The target is an ABC transporter ATPase from unclassified Crocinitomicaceae.

Target sequence: MIFKSLHPHSKIWIYISSIPINNSYKEEISLLFKKFNDEWKSHGEKISGSLKFIGNNIVVIGANYLGGDMCGRSVDAQVRFVSQIDQELGLDLLNRNNLAFSILDKINIFSFSEIENLIKEDKINRRTRFYNNYCSKNSDSLQLPFGDSPLGSRYFS

Starting nanobody, numbered sequentially along its chain: QVQLQESGGGLVQAGGSLRLSCAASGSTSSINAMGWYRQAPGKEREQVAGILGHTLPNYADSVKGRFTISRDNDTVYLQMNSLKPEDTAVYYCAAEARVSRGSDEETIYWGQGTQVTVSS

Here is the predicted structure of the unmutated complex.
Amino acid sequence: MIFKSLHPHSKIWIYISSIPINNSYKEEISLLFKKFNDEWKSHGEKISGSLKFIGNNIVVIGANYLGGDMCGRSVDAQVRFVSQIDQELGLDLLNRNNLAFSILDKINIFSFSEIENLIKEDKINRRTRFYNNYCSKNSDSLQLPFGDSPLGSRYFS
Amino acid sequence: QVQLQESGGGLVQAGGSLRLSCAASGSTSSINAMGWYRQAPGKEREQVAGILGHTLPNYADSVKGRFTISRDNDTVYLQMNSLKPEDTAVYYCAAEARVSRGSDEETIYWGQGTQVTVSS
Repeated sequence: MIFKSLHPHSKIWIYISSIPINNSYKEEISLLFKKFNDEWKSHGEKISGSLKFIGNNIVVIGANYLGGDMCGRSVDAQVRFVSQIDQELGLDLLNRNNLAFSILDKINIFSFSEIENLIKEDKINRRTRFYNNYCSKNSDSLQLPFGDSPLGSRYFS
Repeated sequence: QVQLQESGGGLVQAGGSLRLSCAASGSTSSINAMGWYRQAPGKEREQVAGILGHTLPNYADSVKGRFTISRDNDTVYLQMNSLKPEDTAVYYCAAEARVSRGSDEETIYWGQGTQVTVSS
């Protein structure tokens, strides 16, 4: 489970910043998320939301499963929260071209446009540990071999 | 299996320089990244520098502009300039490679470490 405290069917969003998130920023994001979470609802029902950091570049948000699909307004609300964080702290968490790999136990951020060259130059390969940018459920694997990910499988079929 | 052997550690005055070397042996063809870690007494091991392939370096903020990593075949080097007492640590070579021949899994192989001591 990505969040041990959340139901396996809980919705998950992964956000990747190419700009490092220092500890002061992590504290500020956590405080802002607590305020956001107090008001976060789907179909009039309060959402039990969670947030965590992975290294200095990744924010993961989870919404505990309430027995059905979340409404679009509740999904849009957390996207707006992340947009506010990007604007206020100068981050790029909403940039979908940011891809994260674990190499020598350190997170490496590359742009989607760089991936083919990184493969050609043997800097990443099918076995390289990758943070799954298509994670959507708490039961999903957050990190897996790149070649086994939805994105990576396109390069090694 | 990959084996790593560090050399070049020692005692140096603050402001001085040292060059560390690490030679890899064994099944080295699967090495896709090499790097240097360090561990001071009472602290956790931390990455100092890494190099992906042969040409893409990265550095810890505390050493940027002072340290340079390079790789030639299966040997990685760390040039350490403008050394400070806080750079005192055991320095470990690391390589990321296949667990074993034919494996679909990666692991990190470690050297035994070399002591660097910077006196004020």

All structures and binding effects described here were predicted by a model, and none was measured in a laboratory.

After p.Met34Trp in CDR1 and p.Glu96Met in CDR3, predicted affinity was far lower than for the starting design. Binder Glu96 had rested against target Ile103 and Leu104 and hydrogen-bonded to the Leu104 backbone, while binder Met34 only grazed Leu104. The candidate could not be placed reliably. Losing the carboxylate or adding a bulky indole could each have been responsible.

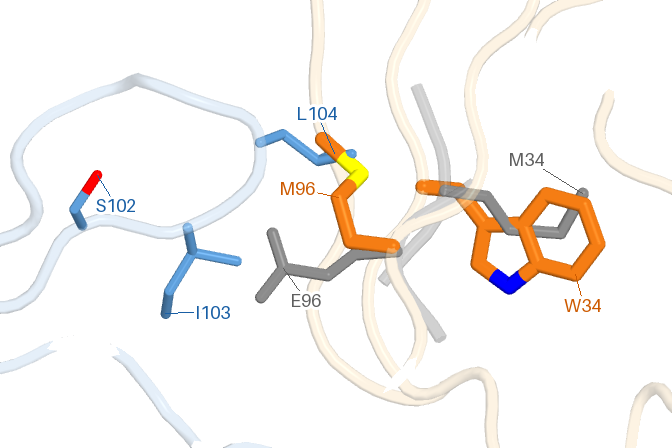
The swaps p.Met34Trp and p.Glu96Met are overlaid on the earlier pose near target Ser102, Ile103 and Leu104, with old side chains gray, new ones orange and target residues blue. In every panel, a dashed line is a polar contact in that particular model; a bond that most other predictions lack is treated as absent in the text.

Per the model, p.Ala95Pro with p.Ile108Leu, both in CDR3, probably lowered affinity sharply. Binder Ile108 had lain against target Leu104 and Asp105, and binder Ala95 scarcely reached Leu104. No dependable complex emerged. Proline may have distorted the base of the loop, or leucine's different branching may have spoiled the fit.

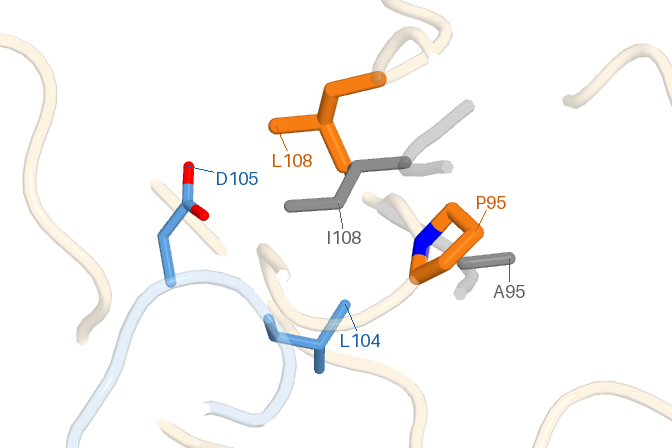
The swaps p.Ala95Pro and p.Ile108Leu are overlaid on the earlier pose beside target Leu104 and Asp105.

The candidate with p.Arg98Gln and p.Asp104Phe seemed, in prediction, to bind much less strongly than the starting design. Binder Arg98 had pressed against the like-charged target Arg127, which binder Asp104 only brushed. Removing that repulsion might have helped, yet the binding mode became uncertain, and the old contacts did not explain why.

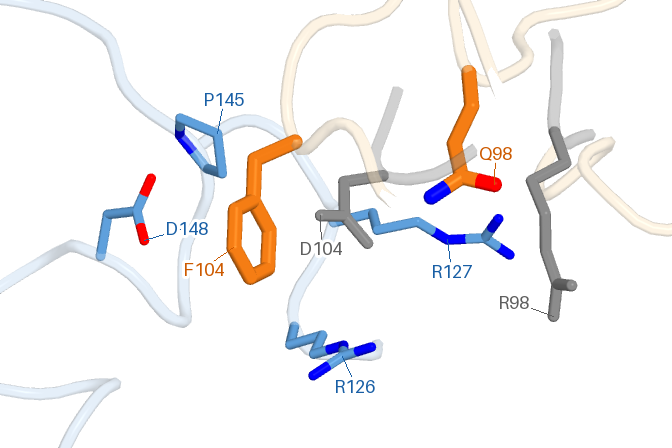
The swaps p.Arg98Gln and p.Asp104Phe are shown with target Arg126, Arg127, Pro145 and Asp148.

After p.Tyr59Ser in CDR2 and p.Glu105Pro in CDR3, computed affinity fell steeply. Binder Tyr59 and Glu105 had made only marginal contact with target Lys106 and Arg127, respectively. With no trustworthy placement to inspect, a change in loop shape remained only a possible explanation.

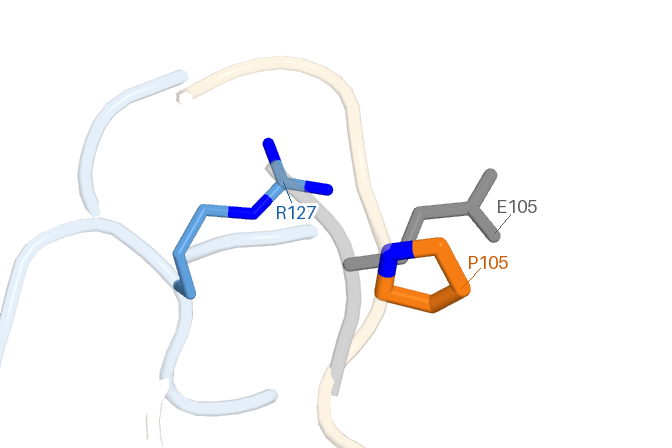
The swap p.Glu105Pro is shown beside target Arg127.

According to the model, p.Leu56Tyr with p.Asp104Asn probably lowered affinity, so the starting design stayed in place. In CDR2, Leu56 had touched target Phe110 and Lys123, whereas tyrosine kept only Lys123. Binder Asn104 gained a hydrogen bond to target Asp148. The larger ring may have fitted poorly, or the lost negative charge may have mattered near the target's arginines.

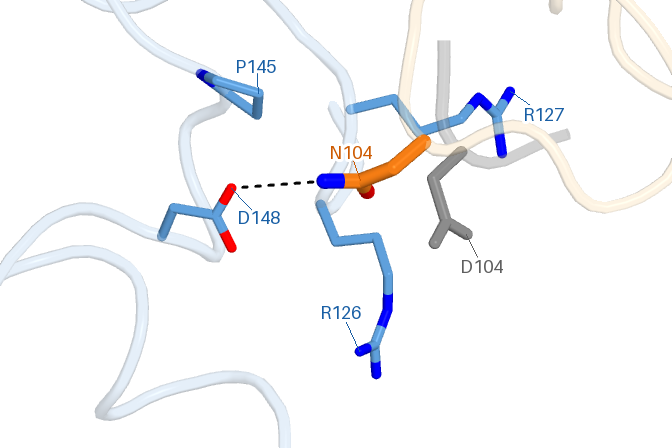
The swap p.Asp104Asn is shown with target Arg126, Arg127, Pro145 and Asp148.

The candidate with p.Gly35Ala and p.Leu56Asn seemed, in prediction, to bind more strongly, and it became the best design so far. Binder Asn56 gave up target Phe110 but stayed against target Lys123 and hydrogen-bonded to it. An amide oxygen suits a lysine's ammonium group, which may explain the gain. Binder Ala35, like the glycine, hardly reached target Leu104, though it could have helped by stiffening the backbone.

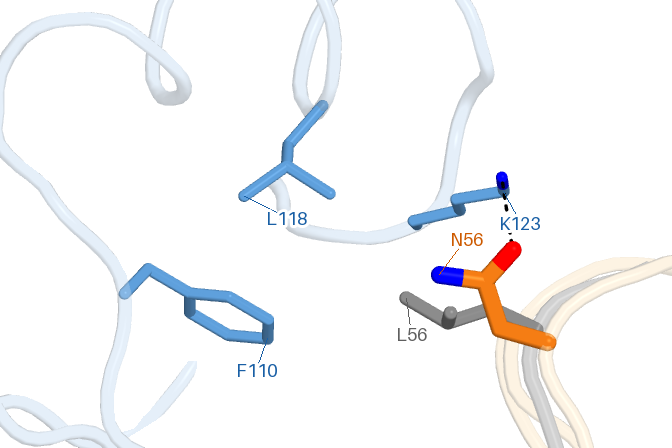
The swap p.Leu56Asn is shown with target Phe110, Leu118 and Lys123.

After p.Leu52Asp and p.Thr55Glu were added to that design, predicted affinity was far lower. Binder Leu52 had nestled against target Ile103, Phe110 and Lys123, and binder Thr55 had hydrogen-bonded to that lysine. No convincing complex was found. Although acids can pair with lysine, burying aspartate against hydrophobic side chains was plausibly too costly.

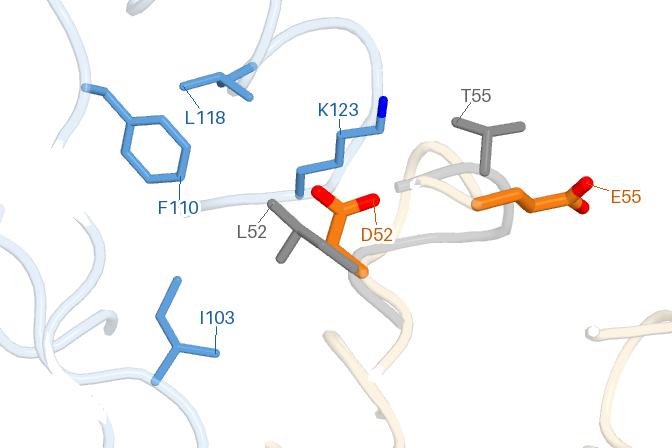
The swaps p.Leu52Asp and p.Thr55Glu are overlaid on the earlier pose near target Ile103, Phe110, Leu118 and Lys123.

Per the model, p.Ser30Thr with p.Glu106Leu probably boosted affinity, and both swaps were carried forward. Binder Glu106 had formed a salt bridge with target Arg127, whereas leucine lay against target Asn125 and Thr128. Binder Arg98 left Arg127 for a salt bridge with target Asp122, and binder Asp104 gained a backbone hydrogen bond to target Asn125 and contact with target Arg126. Binder Thr55 lost its hydrogen bond, and Thr30 had no steady partner. The gain may have come from CDR3 settling into a better charge arrangement, though neither swap was tested alone.

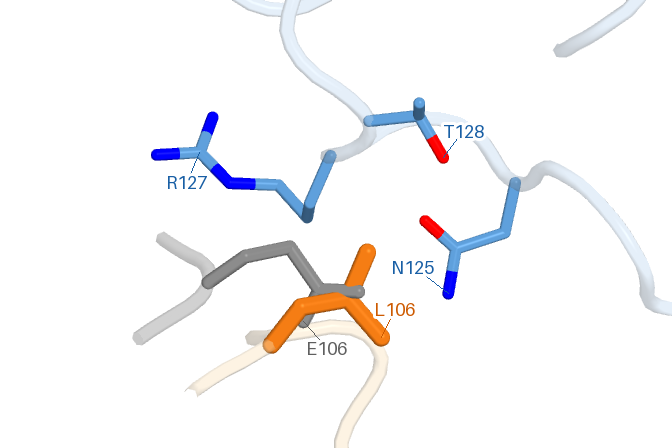
The swap p.Glu106Leu is shown with target Asn125, Arg127 and Thr128.

The candidate with p.Leu52Arg and p.Asp104Glu appeared in the model to bind far more weakly than the best design so far. Its position on the target was unresolved. Arginine would have brought a long, positive side chain to where leucine met target Ile103, Phe110 and Lys123. Glutamate kept the charge at binder position 104, but its extra length may have disturbed the fit at target Asn125 and Arg126.

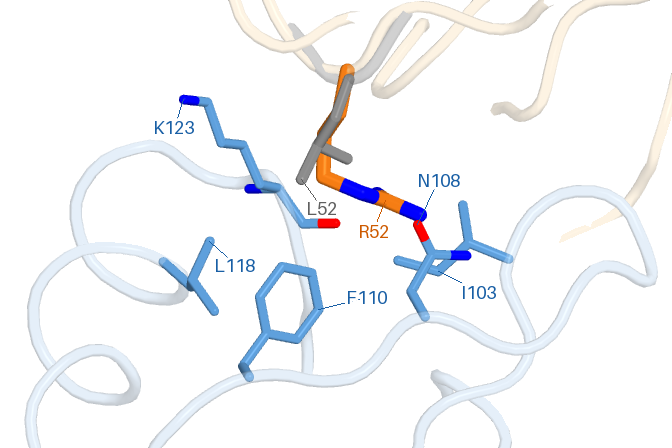
The swap p.Leu52Arg is overlaid on the earlier pose near target Ile103, Phe110 and Lys123.

After p.Gly53Arg and p.Glu96Ala, modelled affinity dropped a long way. No reliable arrangement was predicted. Alanine could not supply the carboxylate or the reach of binder Glu96 at target Ile103 and Leu104. Binder Gly53 had only skimmed target Lys123, so arginine there may have added crowding and repulsion.

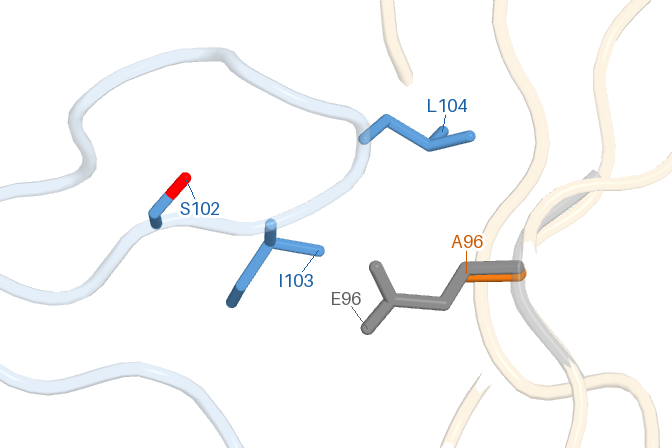
The swap p.Glu96Ala is overlaid on the earlier pose beside target Ser102, Ile103 and Leu104.

By the model's estimate, p.Arg98Thr with p.Leu106Ile probably reduced affinity greatly. Binder Thr98 touched target Arg127, and the salt bridge to target Asp122 was gone. Binder Ile106 met target Arg127 and Arg129 instead of Asn125 and Thr128, and binder Asp104 lost its hold on target Asn125 and Arg126. Hydrogen bonds gained by binder Thr55 and Ser103 apparently could not make up for this shift of CDR3.

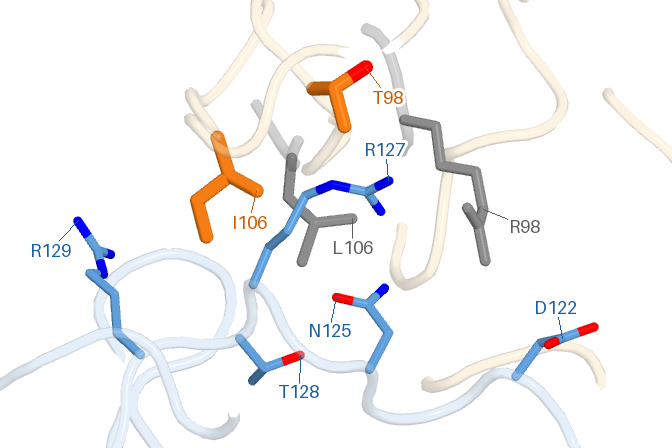
The swaps p.Arg98Thr and p.Leu106Ile are shown with target Asp122, Asn125, Arg127, Thr128 and Arg129.

The candidate with p.Leu52Gln and p.Asp104Asn seemed, in prediction, to bind much less strongly than the best design so far. It lacked a credible docking position. Even a neutral polar residue may have been a poor substitute for leucine against target Ile103 and Phe110, although the binder also lost a negative charge beside target Arg126.

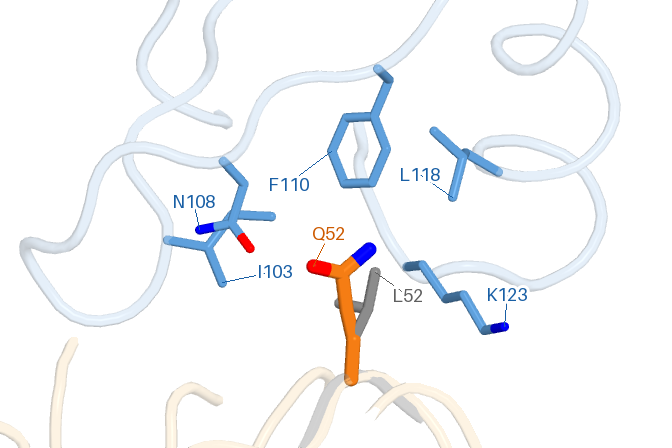
The swap p.Leu52Gln is overlaid on the earlier pose near target Ile103, Phe110 and Lys123.

After p.Ala35Gly and p.Glu96Arg, expected affinity was far lower. The complex was too uncertain to show new contacts. Glycine had been compatible with the starting pose, so suspicion fell mainly on arginine, whose side chain could not accept a hydrogen bond from the target Leu104 backbone as glutamate could.

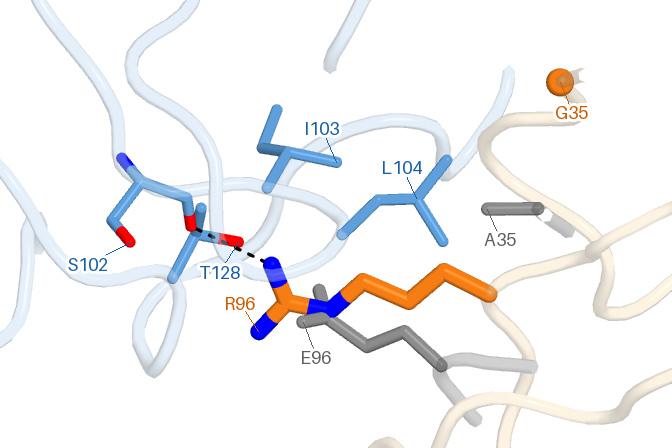
The swaps p.Ala35Gly and p.Glu96Arg are shown with target Ser102, Ile103, Leu104 and Thr128.

Per the model, p.Ala33Arg with p.Asp104Asn probably cut affinity severely. Binder Ala33 had sat against target Leu104, and binder Asp104 against target Asn125 and Arg126. No clear binding mode remained. Arginine may have been too large for alanine's place, with the lost acid a possible further cost.

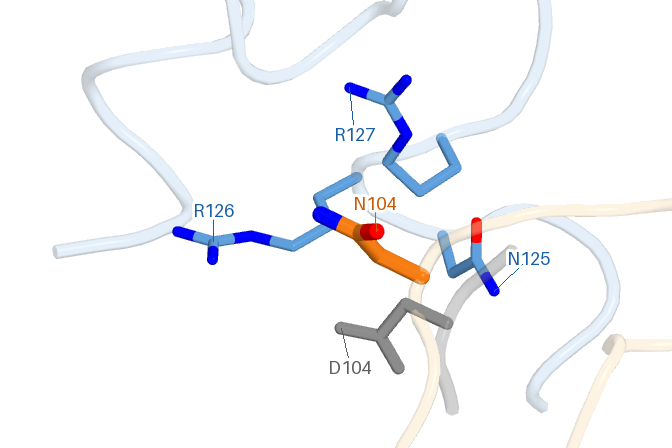
The swap p.Asp104Asn is overlaid on the earlier pose near target Asn125, Arg126 and Arg127.

The candidate with p.Asp104Gly and p.Leu106Asp appeared in the model to bind far less strongly than the best design so far. Its placement was doubtful. Glycine may have loosened the stretch of CDR3 that met target Asn125 and Arg126, while aspartate lacked the nonpolar surface that leucine had laid against target Asn125 and Thr128.

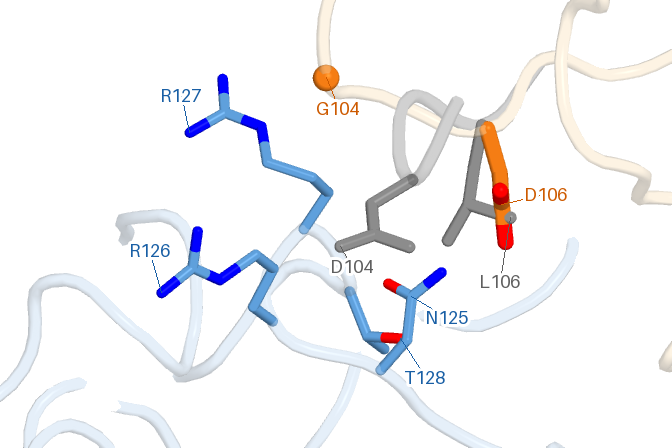
The swaps p.Asp104Gly and p.Leu106Asp are overlaid on the earlier pose near target Asn125, Arg126, Arg127 and Thr128.

The best design overall carried p.Ser30Thr, p.Gly35Ala, p.Leu56Asn and p.Glu106Leu. It was predicted to bind far better than the starting nanobody, with a confidently modelled interface.

Final sequence: QVQLQESGGGLVQAGGSLRLSCAASGSTSTINAMAWYRQAPGKEREQVAGILGHTNPNYADSVKGRFTISRDNDTVYLQMNSLKPEDTAVYYCAAEARVSRGSDELTIYWGQGTQVTVSS

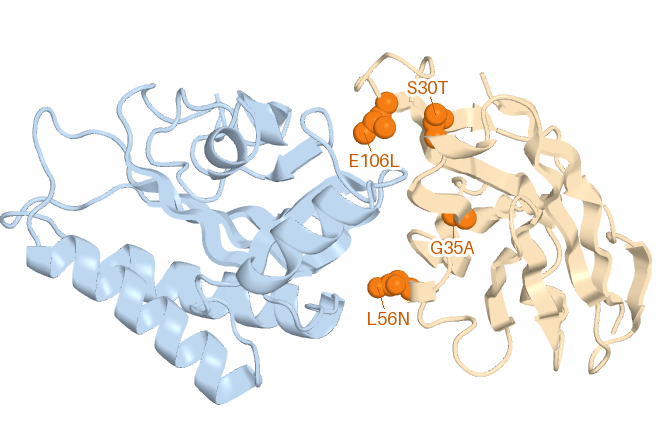
The whole final complex is shown with the target pale blue, the binder pale orange and the side chains that differ from the start as orange spheres.

The predictions favored a binder that surrounded target Leu104 with a small Ala33, a branched Ile108, and Tyr37 and Glu96 hydrogen-bonding to its backbone. They also favored a hydrophobic binder Leu52 against target Ile103 and Phe110, with the amides of binder Asn32 and Asn56 engaging target Lys123. In CDR3, the preferred arrangement paired binder Arg98 with target Asp122 and binder Glu105 with target Arg127. It placed binder Asp104 beside target Arg126 and the nonpolar binder Leu106 against target Asn125 and Thr128.

The predictions disfavored candidates that replaced binder Glu96, put polar or charged residues at position 52, added bulk at 33 or 34, introduced proline into CDR3, or altered Arg98, Asp104 or Leu106. Because every swap came with a partner, these cautions were best supported at binder positions 52 and 96, where the original residue was closely engaged and several different replacements all accompanied large predicted losses.